User: The target is a response regulator transcription factor from Actinomycetes, possibly just one domain of it.

Target sequence: MRLLEHVHDRRTRDDAAADRLSGQEAKVVTRVARGWTNNEVAADLNLSLSTVKTHLGRIQDKLSLRNRVEIAAWAWEHGIVR

Starting antibody Fv, with heavy (HC) and light (LC) chains each numbered sequentially: VH: QVQLQESGPGLVKPSETLSLTCTVSGGSISNSDDSWGWIRQPPGKGLEWIGSIDAKGNADYNPSLKSRVTISVDTSKNQFSLKMNSMTAADTAVYYCARIEIVERTGGEQAYALFFGYWGQGTLVTVSS VL: QSALTQPPSVSGAPGQRVAISCTGSSADIGAANYVHWYQQLPRTAPKLLIYGNNQRPSGVPDRFSGSQSGTSASLVITGLQPEDEADYFCQSLDDDSDLLVFGTGTKVTVL

Predicted complex (target, then binder):
Amino acid sequence: MRLLEHVHDRRTRDDAAADRLSGQEAKVVTRVARGWTNNEVAADLNLSLSTVKTHLGRIQDKLSLRNRVEIAAWAWEHGIVR
Amino acid sequence: QVQLQESGPGLVKPSETLSLTCTVSGGSISNSDDSWGWIRQPPGKGLEWIGSIDAKGNADYNPSLKSRVTISVDTSKNQFSLKMNSMTAADTAVYYCARIEIVERTGGEQAYALFFGYWGQGTLVTVSS
Amino acid sequence: QSALTQPPSVSGAPGQRVAISCTGSSADIGAANYVHWYQQLPRTAPKLLIYGNNQRPSGVPDRFSGSQSGTSASLVITGLQPEDEADYFCQSLDDDSDLLVFGTGTKVTVL
């Protein structure tokens, strides 16, 4: 029975939470939640580093999160990433 | 005291390529968190952001101009440059270079303000036969 | 071309108060989106006047102030002086397009 409890710990996507983010912010959040650096996000999205940092600041304000770890945790908790 | 100076031709023929260079003094482009941008202003009109680049070569472009604009950086010369293809009379404007600055939160991973802190004096580019 | 909306002109007598509005969509101006202001004196480059809605850089007089509410921002000049006669532009980063967006510009005339 221990195995079934771990197999069922999969989050359904929270559409209401996802709608709080812009399309660009969602792209940034998903990469950050996967452990990407700001430089890796900038290169992948063809954005300057300063623009990536600004998206992260907006995400923090919109979601009332304090740091990168909380952003990543939020994304997993709400099924933004799976 | 960061200073920026545009250089390049003041006259460009229709269909040809504009090439401008911005020389930065009193500071270094190698500061990895700032971006360096180009803005234009047609005579008597408003400001239009063209694009920006950081020291690592990551570039942002105005979507309406992206197909014909390339911005590059040369950190060893402390310069960044603009190329704009297929110039027309509608591209006649004063072209500014600028330092794009952010206000970082503690730890430097996030920012909340992105603005043009320092501007060059501008250079008029006229597109005419 | 997306732009933030500003009145084309405002005017006031020396010593008076003028206000300049800057409005946009929720992607341009909103609770998590900051507005910046530039002063452009005749035949000169723009100069940063206000950043982060309400922050004055060193050297900007305290008679200039900024605020943001809803999808609108405001620049207020109190104690209007002849040297304040200039064009004023707001600016933000559009959240959907990553466009660094300027306002349409406001000419301030000192009577």

Advisor: All structures and binding effects here are a prediction model's presumably reasonable guesses, not measurements.

User: What does HC A59S do?

Advisor: HC A59, in CDR-H2, only grazes target N46 and L47. Predicted binding is about the same with serine, so the starting design remains the template. The serine also brushes target S48, apparently too lightly to matter.

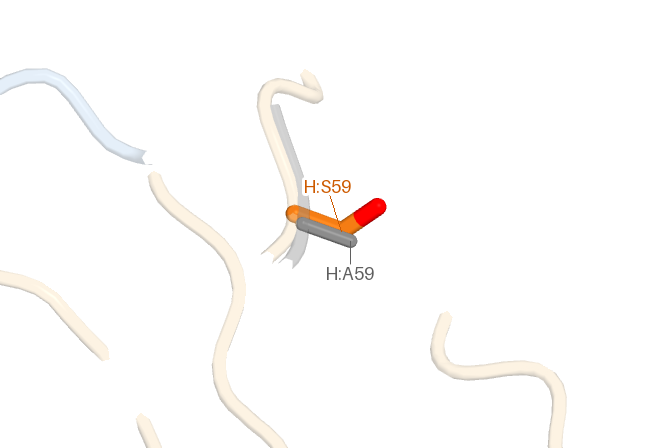
HC A59S, with the old side chain gray and the new orange; target residues are blue in close-ups, though none is near enough here. Throughout, dashed lines are the polar contacts of just the one model drawn; only those that persist from model to model count as bonds in the text.

User: What about HC Q110T?

Advisor: This CDR-H3 glutamine rests against target L56 and Q60. The mutant outperforms in silico and becomes the template. Threonine keeps both contacts and adds a hydrogen bond to target Q60, probably because its short side chain holds a hydroxyl at a suitable distance.

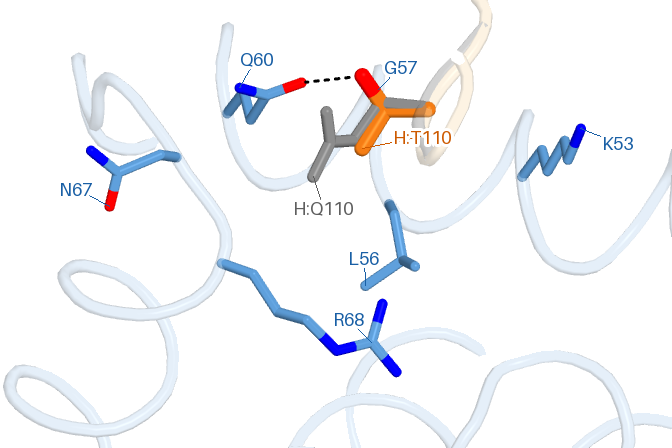
HC Q110T among target K53, L56, G57, Q60, N67 and R68.

User: And HC I102L?

Advisor: HC I102, in CDR-H3, lies against target S50. Predicted affinity holds steady, and the change is not kept. Leucine makes the same contact, although HC L114 loses its own with target S50. The two similarly sized hydrophobic residues seem interchangeable here.

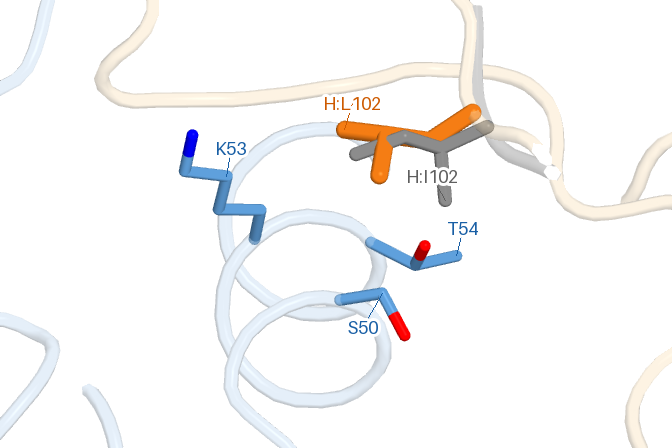
HC I102L beside target S50, K53 and T54.

User: How does LC L93M fare?

Advisor: LC L93, in CDR-L3, contacts target T54 and R58, and its backbone hydrogen-bonds to that arginine. Predicted affinity rises, and methionine joins the template. It preserves both interactions with target R58 and now reaches target T51. Its flexible, unbranched chain may fit this helical surface better, even though HC K56, HC D60 and LC D98 lose some packing.

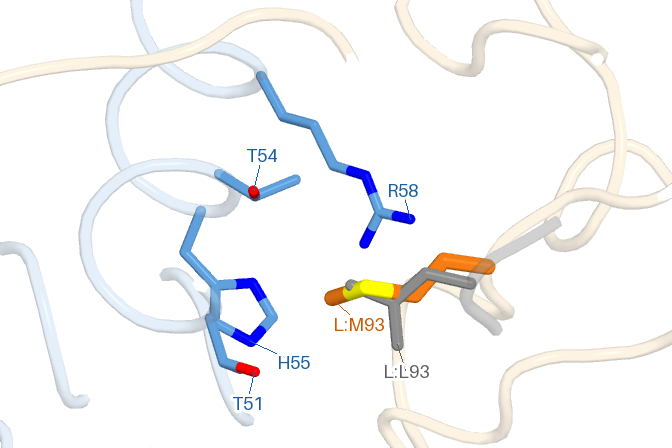
LC L93M with target T51, T54, H55 and R58.

User: What happens with HC S32D/Y112L?

Advisor: HC S32, in CDR-H1, skims target L49, while HC Y112, in CDR-H3, has no consistent target contact. This mutant is a poorer predicted binder and is dropped. Neither new residue engages the target any further, and packing is actually gained elsewhere, so the contacts do not explain the decline.

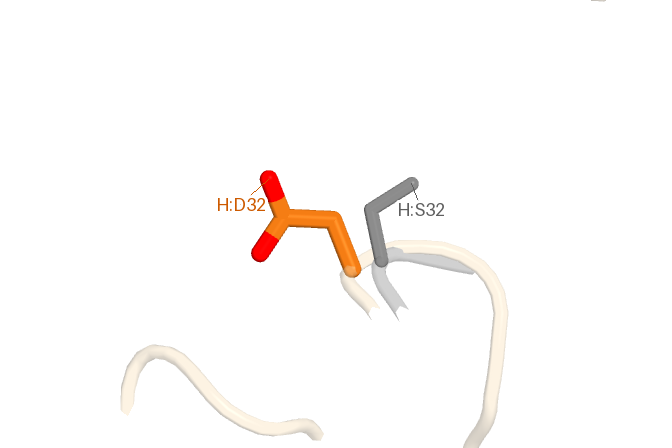
HC S32D, with no target residue close enough to be drawn.

User: What happens with HC S32D/A113G?

Advisor: HC S32 again starts at the fringe of target L49, and HC A113, in CDR-H3, has no stable partner on the target. Predicted binding is stronger, and both changes enter the template. The aspartate remains peripheral, and the glycine lightly touches target T54. HC N58, HC I102 and HC R105 gain packing against target L47, K53 and G57 respectively, while HC D60 loses its packing against target S48. Glycine may let the loop settle closer, but neither change is tested alone.

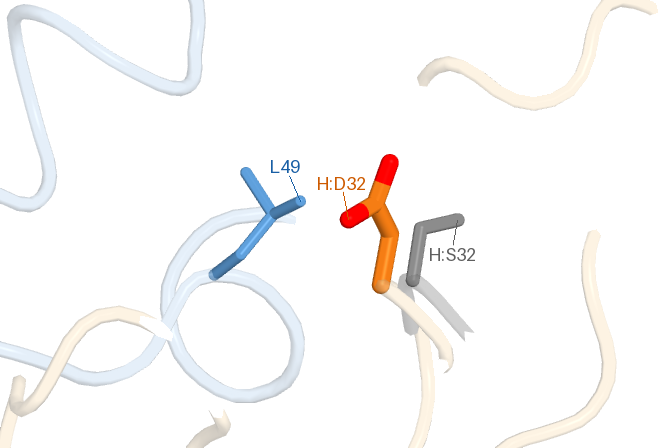
HC S32D near target L49.

User: What does HC G113L do?

Advisor: That glycine has only its faint contact with target T54. Predicted affinity falls sharply, so glycine stays. Leucine finds no lasting target contact, and the packing just gained by HC N58, HC I102 and HC R105 disappears, though some CDR-H2 contacts return. A bulky residue here probably changes how the loop sits.

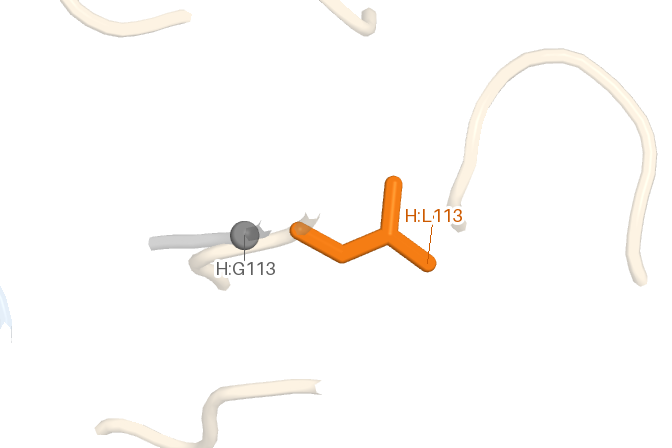
HC G113L, with no target residue within drawing range.

User: How about HC G108M/E109D?

Advisor: In CDR-H3, the backbones of HC G108 and HC E109 hydrogen-bond to target K53 and N38 respectively, and the glutamate forms a salt bridge with target R68. The mutant underperforms in silico and is set aside. Methionine loses the backbone bond and merely brushes target Q60 and R66. Aspartate keeps its backbone bond but loses the salt bridge, plausibly because it is one carbon shorter. Either loss could be responsible.

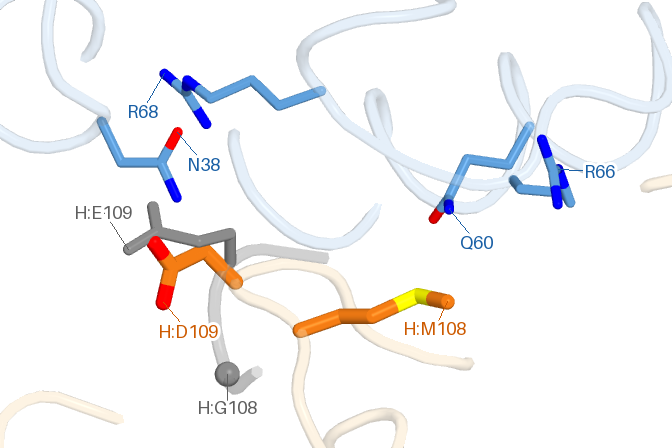
HC G108M/E109D with target N38, Q60, R66 and R68.

User: And HC A111W?

Advisor: HC A111, in CDR-H3, nestles against target K53, and their backbones share a hydrogen bond. Predicted binding is far weaker, so the template keeps alanine. Tryptophan touches target K53 and L56, but the backbone bond is gone. Target K53 also loses its salt bridge with HC E104 and its bond to HC G108, suggesting that the large ring pries the loop away.

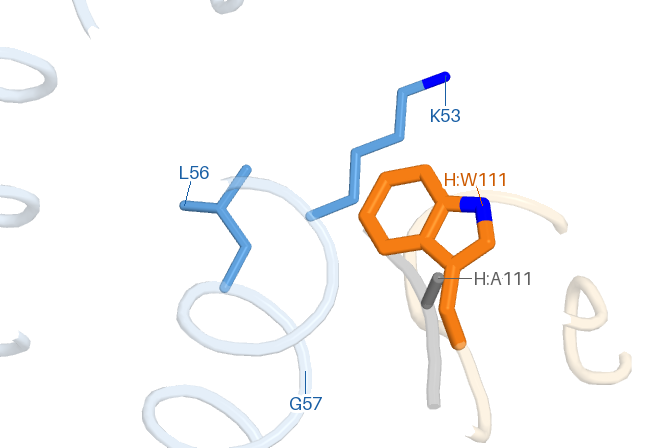
HC A111W against target K53, L56 and G57.

User: What comes of LC D94A?

Advisor: This CDR-L3 aspartate hardly reaches target R58. The mutant performs about equally in silico and is not adopted. Alanine is just as marginal, while LC D98 gains contact with target L47. The charge at this position appears dispensable.

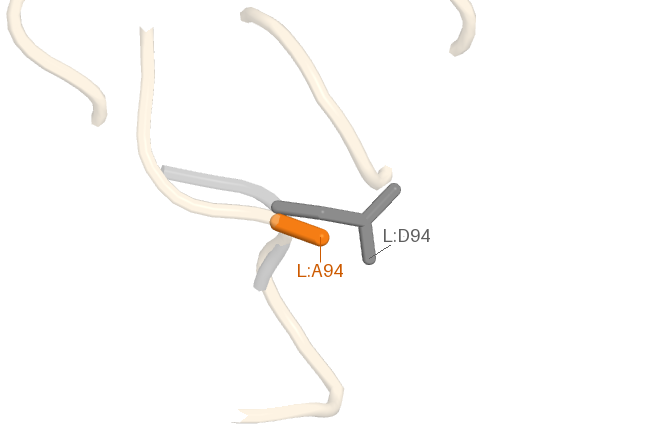
LC D94A, with no target residue near enough to show.

User: Does HC D32E make a difference?

Advisor: HC D32 makes only glancing contact with target L49. Predicted affinity is essentially unchanged, and aspartate stays. The longer glutamate does lie against that leucine, and HC K56 gains a hydrogen bond to target N39, but these additions seem to contribute little.

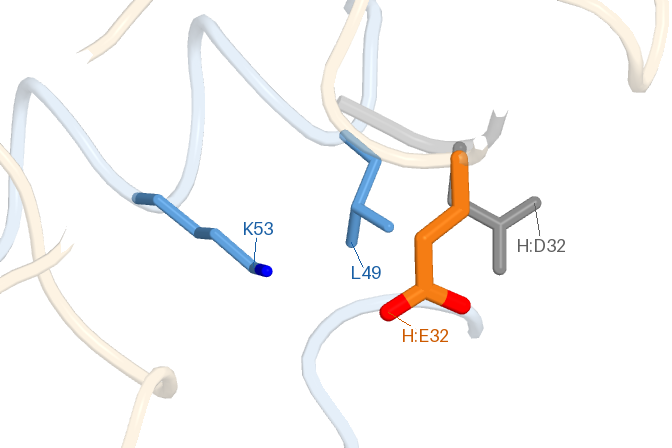
HC D32E beside target L49 and K53.

User: What about LC D95Y?

Advisor: LC D95, in CDR-L3, forms salt bridges with target R58 and K62 and a backbone hydrogen bond with target S22, but sits near the like-charged target E25. The mutant is a comparable predicted binder, leaving the template as it is. Tyrosine keeps the backbone bond and leans on target T54, H55 and R58, while LC D28 picks up a salt bridge with that arginine. These gains and the relief of repulsion may offset the lost salt bridges and reduced packing by LC A32 and LC M93.

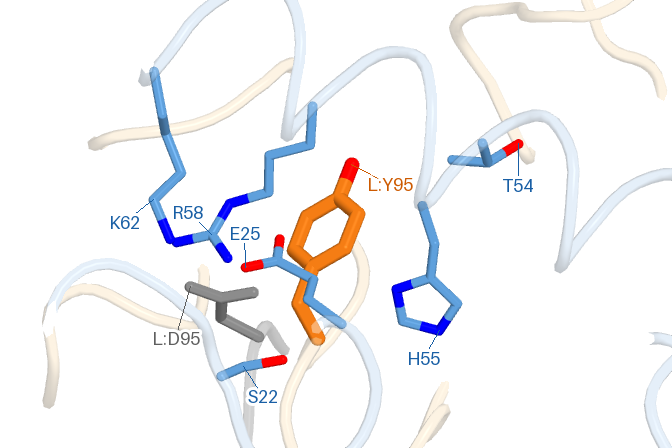
LC D95Y among target S22, E25, T54, H55, R58 and K62.

User: How does HC D32E/R105S fare?

Advisor: HC D32 grazes target L49. HC R105, in CDR-H3, lies against target G57, hydrogen-bonds to its backbone and to target Q60, and forms a salt bridge with target D61. Predicted binding is weaker, and the pair is discarded. Glutamate again meets target L49, but serine holds none of the arginine's contacts. Since HC D32E alone is neutral, HC R105S is the likelier cause.

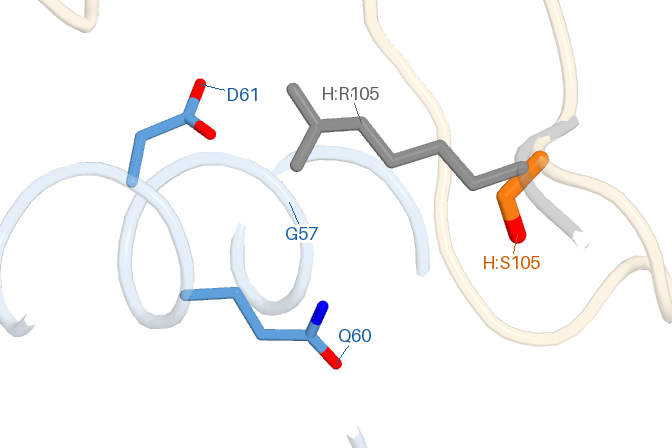
HC R105S with target G57, Q60 and D61.

User: And HC R105S by itself?

Advisor: The arginine starts with the same links to target G57, Q60 and D61. This mutant also underperforms in silico, so arginine is retained. Serine makes no persistent contact, and HC T110 again loses its hold on target Q60. Arginine's reach and positive charge probably both suit this stretch of helix.

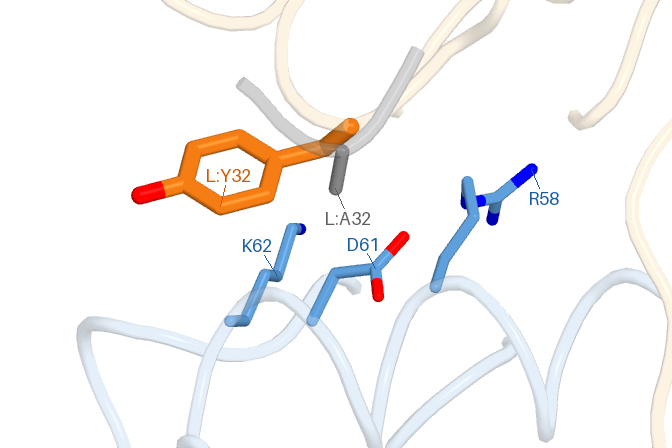
LC A32Y is shown with target R58, D61 and K62.

User: What does LC A32Y do, and does it share a template with HC R105S?

Advisor: LC A32, in CDR-L1, contacts target R58 and K62. Predicted binding is similar with tyrosine, so alanine stays. The ring lies against target D61 and K62, while LC M93 loses contact with target T54, apparently an even exchange. This mutant comes just before the lone HC R105S, and both are compared with the same template.

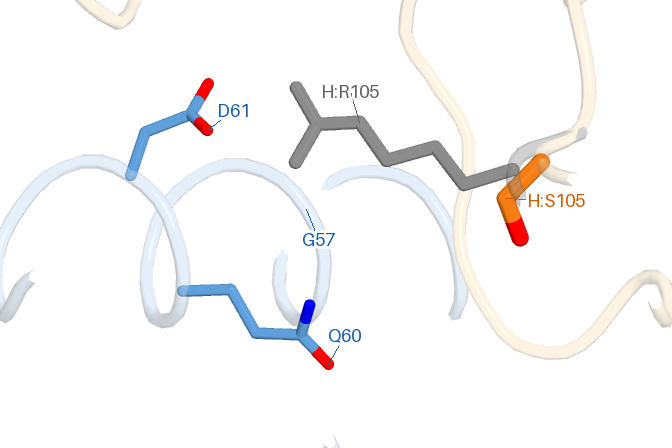
HC R105S beside target G57, Q60 and D61.

User: What does HC A111Y do?

Advisor: The alanine has its close packing and backbone hydrogen bond with target K53. The mutant is a much poorer predicted binder and is rejected. Tyrosine still touches the lysine, but the backbone bond vanishes, along with that lysine's links to HC E104 and HC G108. This mirrors tryptophan and suggests there is no room for an aromatic ring.

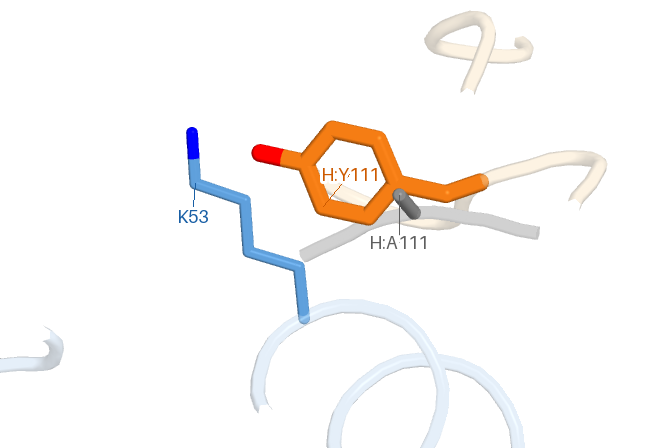
HC A111Y against target K53.

User: How about HC I102T/G108I?

Advisor: In the template, HC I102 rests on target S50 and K53, and the HC G108 backbone bonds to that lysine. Predicted affinity falls, and neither change is kept. Threonine only skims target S50 and T54, whereas the new isoleucine preserves the backbone bond. Lost hydrophobic packing at HC 102 is a plausible cause, though replacing the flexible glycine may also cost something.

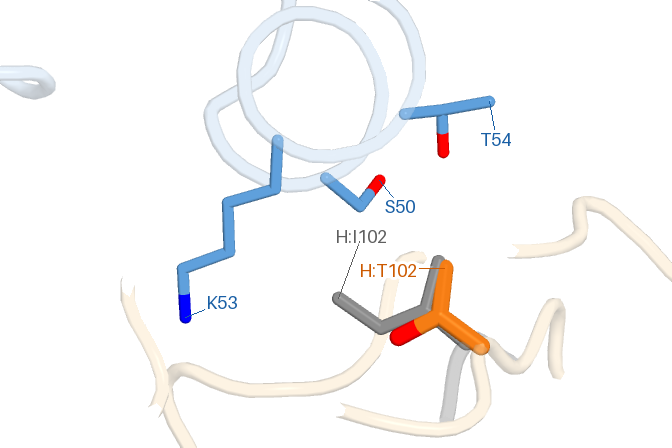
HC I102T near target S50, K53 and T54.

User: What happens with HC D33L/D60P?

Advisor: HC D33, in CDR-H1, forms a salt bridge with target K53, and HC D60, in CDR-H2, hydrogen-bonds to target S48 and T51. The mutant outperforms in silico and becomes the template. Leucine trades the salt bridge for hydrophobic contact with target L49. Proline has no regular target contact, and HC S35 and HC D54 also lose hydrogen bonds. Meanwhile, HC R105 and HC E109 gain packing against target Q60 and R68 respectively, and LC Y34 bonds to the backbone of target G57. The antibody may be settling slightly differently, but the effects of the two changes cannot be separated.

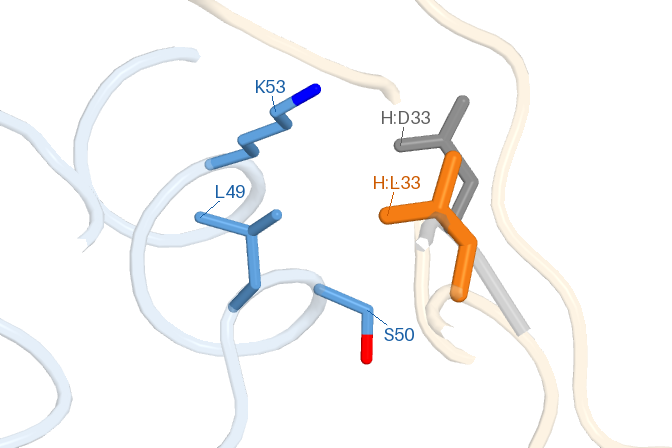
HC D33L with target L49, S50 and K53.

User: Which design comes out best overall?

Advisor: It combines HC S32D/D33L/D60P/Q110T/A113G with LC L93M. It is a far better predicted binder than the starting design, and its interface is modelled with confidence.

Its sequence is: VH: QVQLQESGPGLVKPSETLSLTCTVSGGSISNDLDSWGWIRQPPGKGLEWIGSIDAKGNAPYNPSLKSRVTISVDTSKNQFSLKMNSMTAADTAVYYCARIEIVERTGGETAYGLFFGYWGQGTLVTVSS VL: QSALTQPPSVSGAPGQRVAISCTGSSADIGAANYVHWYQQLPRTAPKLLIYGNNQRPSGVPDRFSGSQSGTSASLVITGLQPEDEADYFCQSMDDDSDLLVFGTGTKVTVL

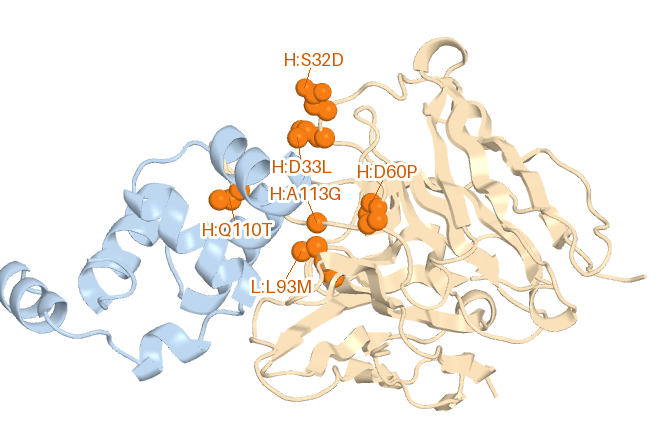
The whole final complex, with the target pale blue, the binder pale orange and side chains that differ from the start as orange spheres.

User: What does this target want from a binder?

Advisor: The predictions favor a CDR-H3 that fits closely along the target helix from S50 to D61. Charged side chains pair with the target: HC E104 with target K53, HC R105 with target D61, and HC E109 with target R68. The backbones of HC G108 and HC A111 also hold target K53. Small residues are preferred at HC 111 and HC 113, threonine at HC 110 for its bond to target Q60, and isoleucine or leucine at HC 102 against target S50.

Around that loop, the predictions favor methionine at LC 93 and, as a pair, leucine at HC 33 with proline at HC 60. LC N33, LC Y34 and LC D98 supply hydrogen bonds to target R58, D61 and Q24 respectively, though none is varied. HC 32, HC 59, LC 32, LC 94 and LC 95 tolerate the single changes tried.

Above all, the predictions argue against bulk at HC 111 or HC 113. They also disfavor shortening HC R105 to serine, and the pairs that replace HC G108 while shortening HC E109 or making HC I102 polar.